# Reading an Interface Round by Round: A Minibinder on a NUDIX Hydrolase

The target is a NUDIX hydrolase from Streptomycetaceae, a member of a family best known for cleaving nucleoside diphosphates linked to other groups. The binder is an 89-residue minibinder.

Target sequence: MVVPAPRLRRVALVVLLDRCRRTALLVQWAGAWAPLAGGVGFGSSYEVAAAAVARVRTGSAEVRYGAVVGHVWATGPAWSGTRVERRLLLAVPAGPLDAQAVRNLAEAGPLPARWWTAAELRESGVPVRPPELPEVVDGYLDGRLPDGPLTLDWR

Starting binder sequence: MSEEARENLRLFKELMRLAEKGDFKPVEVEVKGKKEIVRLVDGEAEEAGDTIYAEFDLRLADGETLDLYMAYDEEEDVVKEFYADTYRR

A model of the two together, with the target as the first chain:
């Protein structure tokens, strides 16, 4: 019997943005609001997983992807030896979203979901994962994110 | 306890057992009233207070993925939240 090597679980975090309203679509799970998430399959990439997450959510609406903006490391308290790596990508629909589209996107998935501005997240005090998310959202929308990926917390 | 609640609890405990052992054998489960043959592919869990929040990534017989989000209350011994992405990945 060979002792199993530690497993690496890779997760793409996808922040779907509405530029016009300056809102991000977040879902609620495990006591916090977080971006959409999808597992990265063996032999696949974060970009492929992010595209799949966005396609499932939007029903194939055209979406532009920003570069990977964050690298989140977390060791989950789960299956023996499992490590989790998360990378955060921003996704912006090609055109403006009307009110129906905004509503449909919030209702499309299984988890509770809501569109948040960065200001709402800060003022409400709700738990957010990664906690830097409001600054990342505003930074992206203002065109002020630094070169290269940020190291983000997961808690 | 309702029949659904009992089934959800059974499902949670079986999936946690499989995940802890790294056992990837196919199992039959019931999701949204439909029996499926699935294999656990990946997942993670997190404890917060008396609650275990688990995500189970399952592979269906036809090759599609089914992700389950289950919140288990250790004190009450019940699954108090259950969400399923039943259609695609």
């Amino acid at each position: 019997m060979v002792v199993p090597a530690p497993r690496l679980r890779r997760v793409a975090l996808v922040v779907l943005l509405d530029r016009c309203r300056r809102t991000a679509l977040l879902v609620q799970w495990a006591g916090a609001w977080a971006p959409l998430a999808g597992g990265v399959g063996f032999g696949s990439s974060y970009e492929v997983a992010a595209a799949a997450v966005a396609r499932v959510r939007t029903g194939s609406a055209e979406v532009r992807y920003g570069a990977v903006v964050g690298h989140v490391w977390a060791t989950g308290p789960a299956w023996s030896g499992t490590r989790v790596e998360r990378r955060l990508l921003l996704a912006v629909p090609a055109g403006p979203l009307d009110a129906q589209a905004v509503r449909n996107l919030a209702e499309a998935g299984p988890l509770p979901a809501r569109w948040w501005t960065a200001a709402e997240l800060r003022e409400s005090g709700v738990p957010v994962r990664p906690p830097e998310l409001p600054e990342v959202v505003d930074g992206y929308l203002d065109g002020r994110l630094p070169d290269g990926p940020l190291t983000l917390d997961w808690r | 306890m309702s029949e659904e609640a009992r089934e959800n609890l059974r499902l949670f405990k079986e999936l946690m057992r499989l995940a802890e052992k790294g056992d990837f054998k196919p199992v039959e489960v019931e999701v949204k009233g439909k029996k499926e043959i699935v294999r656990l592919v990946d997942g993670e869990a997190e404890e917060a207070g008396d609650t275990i929040y688990a995500e189970f990534d399952l592979r269906l017989a036809d090759g599609e993925t089914l992700d389950l989000y289950m919140a288990y209350d250790e004190e009450e011994d019940v699954v108090k939240e259950f969400y399923a992405d039943t259609y695609r990945r």

Structures and outcomes alike are computed, not measured: every verdict on binding here is a prediction that rests on a modelled interface.

In the starting model, the binder meets the target with one helix and a sheet. On helix 1, M16 and A19 lie against the target's W79, joined there by A45 and F56 from the sheet. Strand 2 carries acids that face target arginines: D42 pairs with R7 and R9, E44 with R9 and R86, and E46 with R129. E55 and D57 on strand 3 add more negative charge near R9. Aromatic residues cover another patch, where the binder's Y53, Y69 and Y83 all rest against the target's W29, and Y83 extends to P110, L111 and P112.

Each round applies one or more substitutions to the reference, which is the best design so far. Try to guess each outcome from the heading before reading on.

## Round 1: A19->G + F56->K + A71->L

This round changes helix 1 (A19), strand 3 (F56) and strand 4 (A71). Together the substitutions are predicted to be severely damaging, and the reference stays as it is. In the reference, A19 and F56 both lie against the target's W79, while A71 only grazes W29. With all three changed, the model no longer settles on a definite docked arrangement, so there are no new contacts to read. A likely factor is the loss of nonpolar surface at W79, since glycine has no side chain and lysine brings a charge, but the round cannot separate the three.

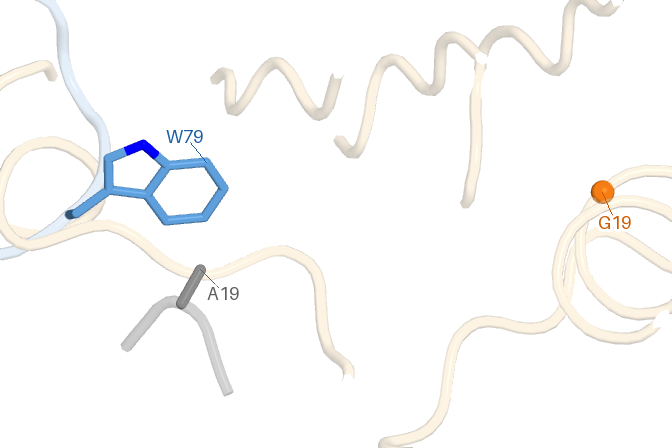
Close-up of A19->G laid onto the earlier design's pose, with the old side chain gray, the new one orange and the target's W79 blue. Only one of the repeated predictions is pictured each time, with dashes for its possible hydrogen bonds; the description keeps to bonds found in a majority of the models.

## Round 2: E44->V + E55->D

Here one acid on strand 2 becomes a nonpolar residue, and one on strand 3 becomes a shorter acid. Predicted affinity decreases sharply, and the reference is kept. E44 had formed salt bridges with the target's R9 and R86, and E55 with R9. The variant has no reliable docked model. Valine cannot pair with an arginine, which probably matters; aspartate keeps its charge but is shorter, and its share of the loss is unknown.

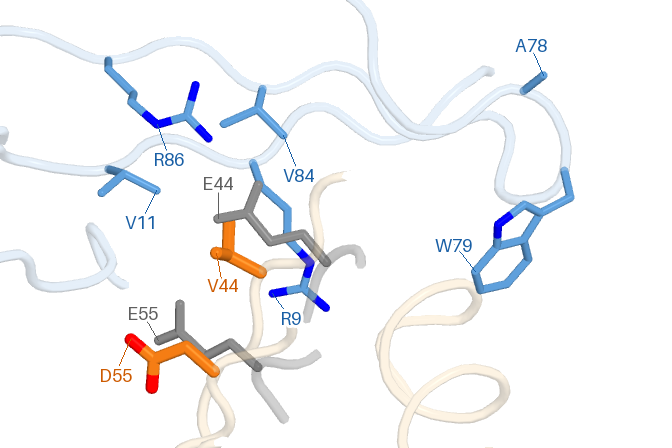
Close-up of E44->V + E55->D beside target residues R9, V11, A78, W79, V84 and R86.

## Round 3: E47->K + L66->M

The substitutions fall on strand 2 and strand 4. The pair is expected to enhance affinity, and it becomes the new reference. The local contacts say little about why: E47 had only grazed the target's P77, K47 holds no steady contact, and position 66 touches nothing on the target before or after. The one recorded gain is elsewhere, where the binder's R89 now hydrogen-bonds to the backbone of the target's G39. Whether that accounts for the improvement is unclear.

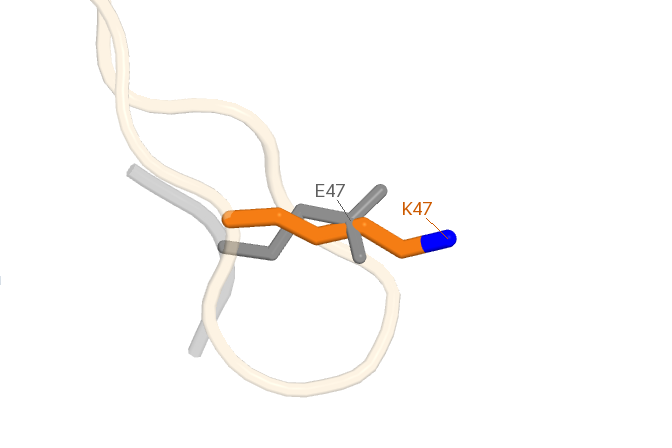
Close-up of E47->K, with no target residue near enough to be drawn.

## Round 4: A19->S + D42->E + A84->G

This set touches helix 1, strand 2 and strand 5. The variant is predicted to bind far more weakly, so the reference does not change. The whole pose shifts. S19 loses A19's contact with the target's W79, and E42 still pairs with R9 but no longer with R7. G84 grazes P110 just as A84 did. Contacts also disappear at unchanged binder residues: F56 with W79, Y87 with V56, and R89 with the backbone of G39. D42->E preserves the charge, so charge alone may not be enough at this position; side-chain length could matter too.

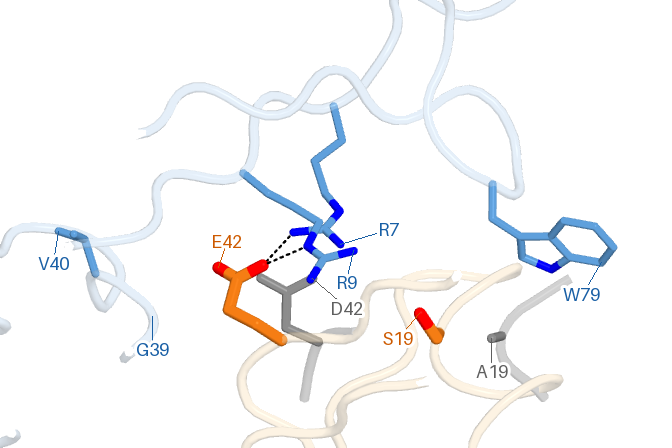
Close-up of D42->E + A19->S beside target residues R7, R9, G39, V40 and W79.

## Round 5: D42->P + D85->N + R89->M

Two acids and a terminal arginine are replaced. The combination is predicted to be highly damaging and is not carried forward. P42 rests against the target's R7 but has lost the salt bridges to R7 and R9. N85 keeps D85's contact with P110. M89 gives up the hydrogen bond to G39's backbone and lies against A49 instead. The binder's F24 and E55 pick up contacts with R7 and W29, evidently without making up the deficit. Losing the negative charge at 42 is a plausible contributor.

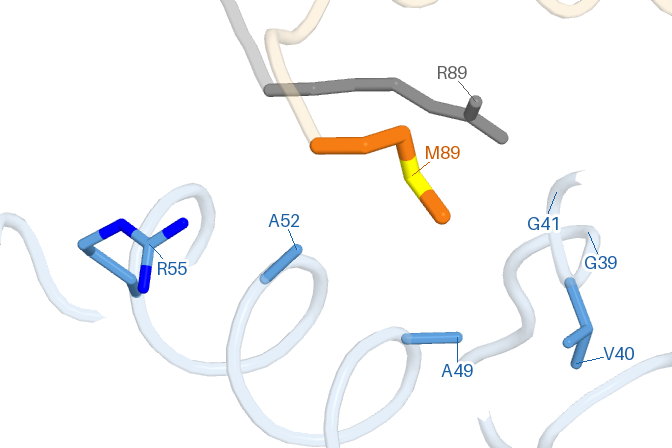
Close-up of R89->M beside target residues G39, V40, G41, A49, A52 and R55.

## Round 6: E44->T + E46->I

Both substitutions remove an acid from strand 2. Predicted affinity falls steeply, and the reference stands. E44 had paired with the target's R9 and R86 while also lying against R9 and V84; E46 had paired with R129. No dependable docked arrangement emerges for the variant. Neither threonine nor isoleucine carries a charge, so the likely cost is three arginines left without their partners.

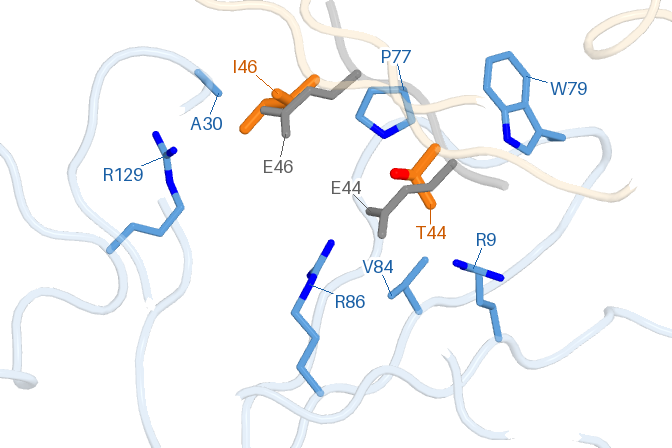
Close-up of E44->T + E46->I beside target residues R9, A30, P77, W79, V84, R86 and R129.

## Round 7: D42->Q + E46->W + Y83->G

Strand 2 loses two acids and strand 5 loses a tyrosine. This variant is expected to have greatly reduced affinity, and the reference remains. The pose shifts again. Q42 still lies against the target's R9 but has no salt bridge, W46 trades R129 for a contact with A30, and G83 merely grazes P110 where Y83 had covered W29, P110, L111 and P112. New interactions from the binder's E55 to W29 and from Y69 to the backbone of A37 do not rescue the prediction. The loss of both charge and aromatic surface probably contributes.

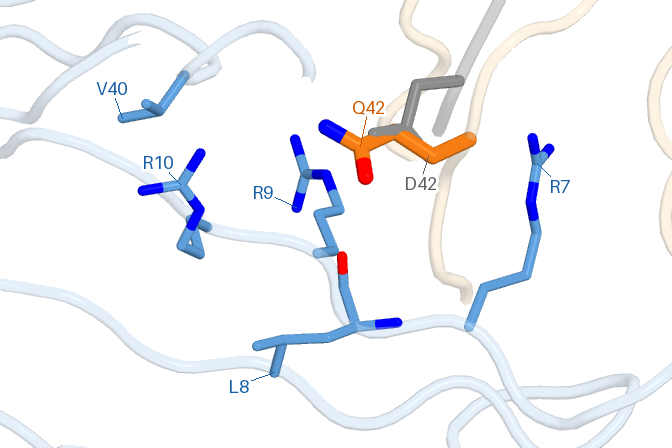
Close-up of D42->Q beside target residues R7, L8, R9, R10 and V40.

## Round 8: L40->F + A48->I

Both positions are on strand 2, and neither touches the target steadily in the reference. The pair is predicted to be advantageous, and it becomes the new reference. I48 now lies against the target's A30, and F40 just reaches R7. The binder's E55 also gains a contact with W29. A plausible reading is that larger nonpolar side chains fill space the smaller ones left open, though the round does not show which substitution matters more.

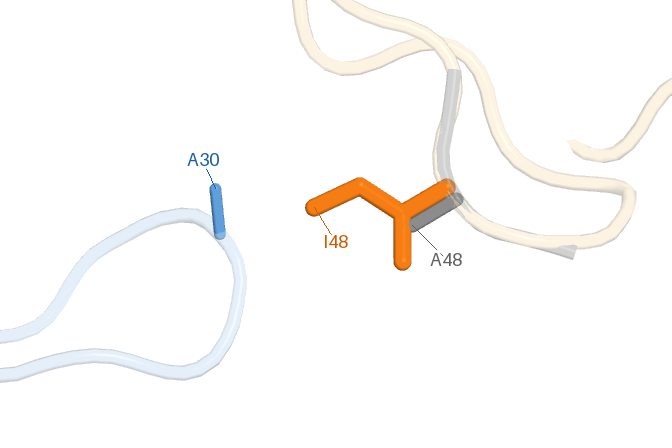
Close-up of A48->I beside target residue A30.

## Round 9: E46->D + I48->V + E74->Y

Two conservative substitutions on strand 2 are joined by a tyrosine in a loop. The variant is predicted to bind more weakly, and the reference is retained. D46 keeps the salt bridge to the target's R129, and Y74 has no steady contact, like E74 before it. V48, smaller than isoleucine, only grazes A30. Among unchanged residues, E44 no longer lies against R9 nor E55 against W29, while E20's backbone gains a hydrogen bond to S80. The reduced nonpolar contact at 48 may be part of the cost.

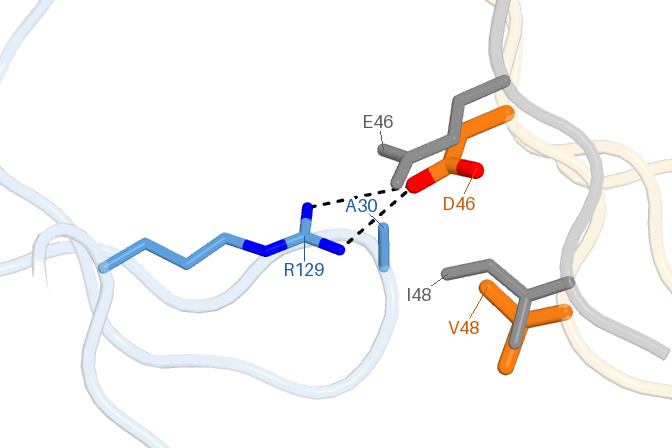
Close-up of E46->D + I48->V beside target residues A30 and R129.

## Round 10: A71->L + Y83->F + R89->M

This round alters strand 4, strand 5 and the C-terminal loop. Predicted affinity decreases markedly, so nothing is carried forward. L71 grazes the target's W29 much as A71 did. F83 keeps W29, P110 and L111 but loses P112, and M89 shifts its slight contact from G39 and R55 to G39 and A52. Phenylalanine lacks tyrosine's polar hydroxyl, which may count here, yet these modest contact changes do not fully explain so large a drop.

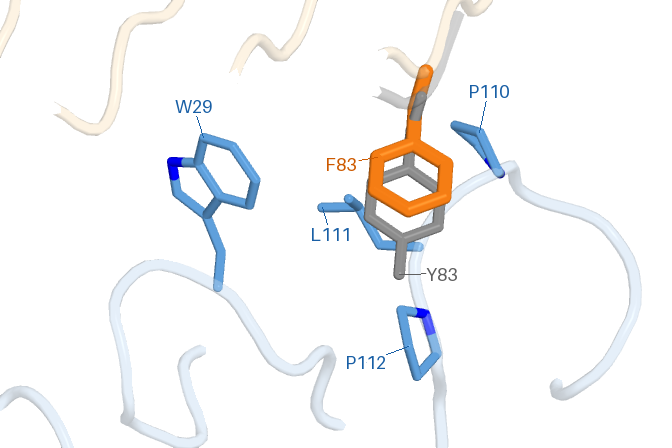
Close-up of Y83->F beside target residues W29, P110, L111 and P112.

## Round 11: Y69->V + A84->W + R88->Q

An aromatic residue leaves strand 4, another arrives on strand 5, and a loop arginine loses its charge. The set is predicted to be severely damaging, and the reference holds. Y69 had rested against the target's W29 and L111, while A84 grazed P110 and R88 grazed R55 and V56. The model finds no definite docked arrangement afterward. Losing the tyrosine's aromatic surface is one likely cause; the bulk of tryptophan at 84 could be another.

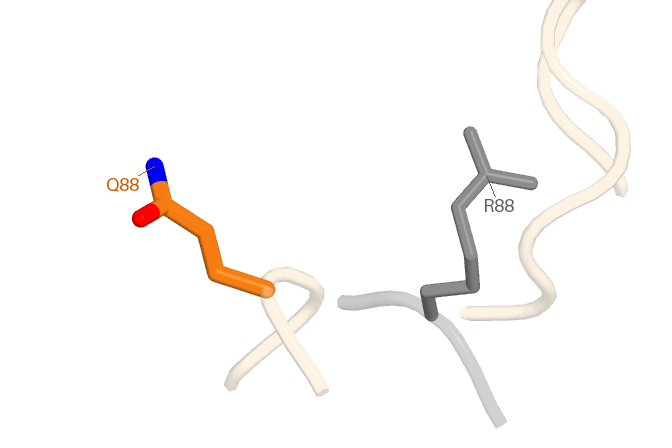
Close-up of R88->Q laid onto the earlier design's pose, with no target residue near enough to be drawn.

## Round 12: F40->E + Y53->V + A84->Y

The substitutions fall on strands 2, 3 and 5. Together they are expected to reduce affinity, and the reference is unchanged. E40 loses F40's slight contact with the target's R7. V53 still lies against A30 but no longer meets W29, and Y84 grazes P110 no more firmly than alanine did. The smaller, non-aromatic valine probably gives W29 too little to rest against, though the other two substitutions may share the blame.

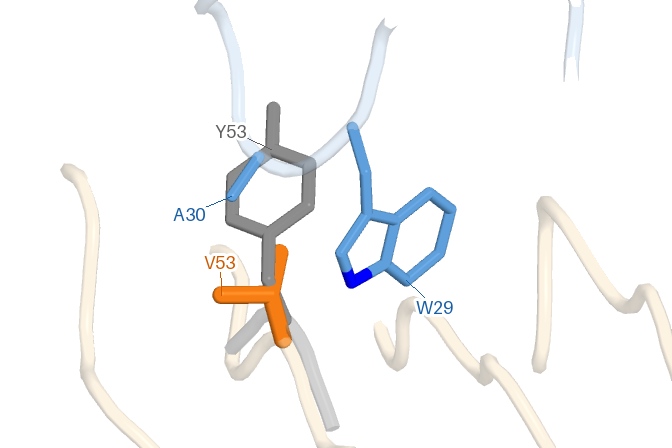
Close-up of Y53->V beside target residues W29 and A30.

## Round 13: E44->I + D57->Y

Two acids give way, one to a nonpolar residue and one to an aromatic. The variant is predicted to bind much more weakly, and the reference stays in place. I44 still lies against the target's R9 and V84, but the salt bridges to R9 and R86 are gone. Y57 gains contact with V11 and G39, where D57 had grazed R9 and G39. At the edge, the binder's R88 replaces Y87 in touching V56. More nonpolar contact evidently does not compensate, which suggests that the missing negative charge matters.

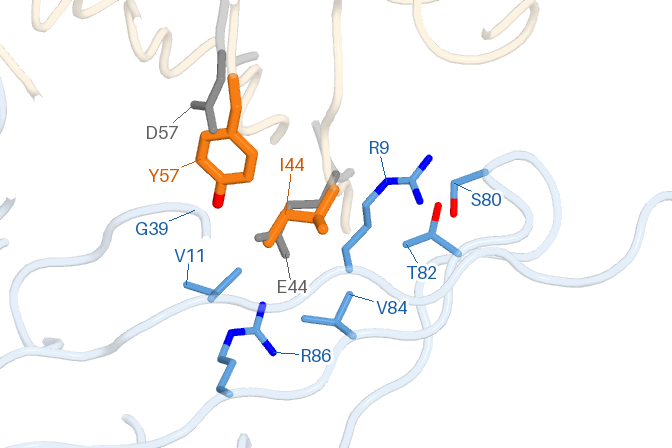
Close-up of E44->I + D57->Y beside target residues R9, V11, G39, S80, T82, V84 and R86.

## Round 14: A45->D + E55->R

One substitution adds an acid on strand 2; the other reverses a charge on strand 3. Predicted affinity decreases, and the reference is not replaced. D45 still lies against the target's W79 and adds A78. R55 loses W29 and grazes V11, A37, G38 and G39. Nearby, the unchanged E44 loses its salt bridge with R9 and D42 its contact with R9, although G43's backbone gains a hydrogen bond to R9. A positive side chain in a region rich in target arginines is a likely source of repulsion.

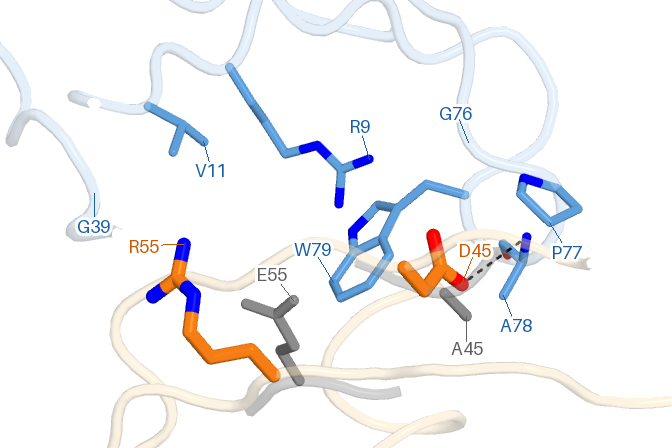
Close-up of E55->R + A45->D beside target residues R9, V11, G39, G76, P77, A78 and W79.

## Round 15: G43->A + D85->Y + R89->Q

This round changes strand 2, strand 5 and the C-terminal loop. The variant is predicted to bind more tightly and becomes the reference. Y85 lies against the target's V56, P110 and L111 and hydrogen-bonds to R57, where D85 had met only P110. Q89 hydrogen-bonds to S44 and to the backbone of G39 and G41, and A43 grazes a few more residues than glycine did. The binder's Y87 and A71 gain contacts as well, while D42 gives up its salt bridge with R9. The larger aromatic at 85 and the uncharged polar side chain at 89 plausibly both help, but they are not tested apart.

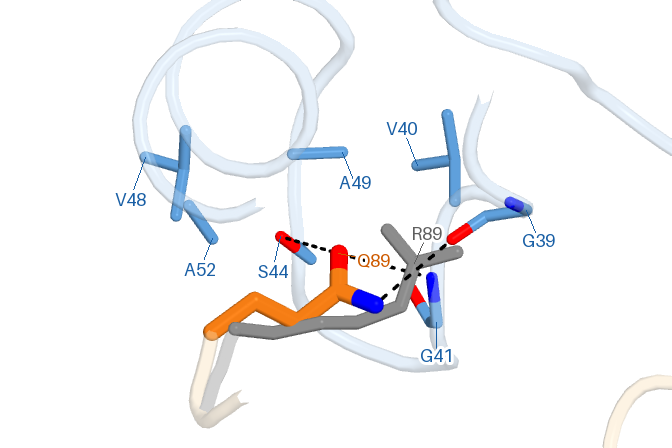
Close-up of R89->Q, with the old binder laid onto the new pose, beside target residues G39, V40, G41, S44, V48, A49 and A52.

## The Best Design

The product of round 15 is the best design overall, with predicted affinity far above that of the start. It carries L40->F + G43->A + E47->K + A48->I + L66->M + D85->Y + R89->Q.

Best binder sequence: MSEEARENLRLFKELMRLAEKGDFKPVEVEVKGKKEIVRFVDAEAEKIGDTIYAEFDLRLADGETMDLYMAYDEEEDVVKEFYAYTYRQ

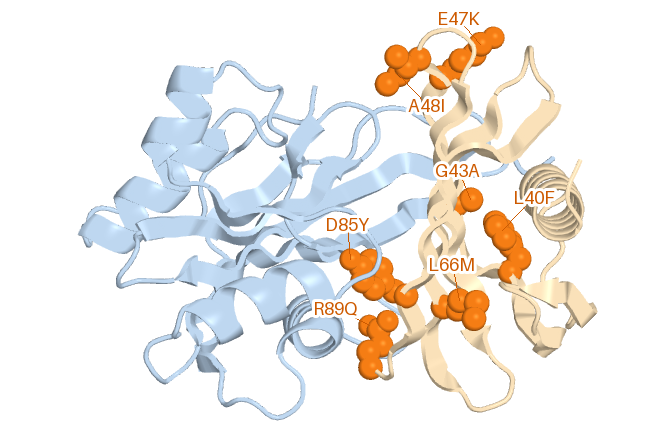
The whole final complex, with the target pale blue, the binder pale orange and the side chains that differ from the start shown as orange spheres.

## What This Target Wants from a Binder

Every round changes at least two positions, so these lessons describe what the predictions favor, not the proven effect of any single residue.

The first need is negative charge opposite the target's arginines. Binder positions 42, 44 and 46 carry it, facing R7, R9, R86 and R129. Every variant that removes an acid from 42 or 44 fares far worse, and so do both that remove the one at 46. Even the same-charge swaps, D42->E and E46->D, appear only in losing sets, so the original acids are the safer choice. Positions 55 and 57 also favor acids, and reversing the charge at 55 looks especially unwise.

The second need is aromatic surface around the target's W29 and the P110 to P112 stretch. Tyrosines at 53, 69 and 83 supply it, and each replacement tried there belongs to a weaker variant. Tyrosine at 85 appears to extend this patch, and isoleucine at 48 seems to suit A30 better than alanine or valine does.

The third is a small nonpolar residue at 19 to sit against W79: both glycine and serine there come in losing sets. Alanine at 84 is also best left alone, since glycine, tryptophan and tyrosine all appear in weaker variants.

At the C-terminal end, a polar side chain at 89 that can hydrogen-bond around G39 to S44 looks favorable. Glutamine appears in a winning set, whereas methionine appears twice in losing ones.

The gains at 40, 43, 47 and 66 come with few direct contacts to explain them, so treat those substitutions as useful companions, not as rules.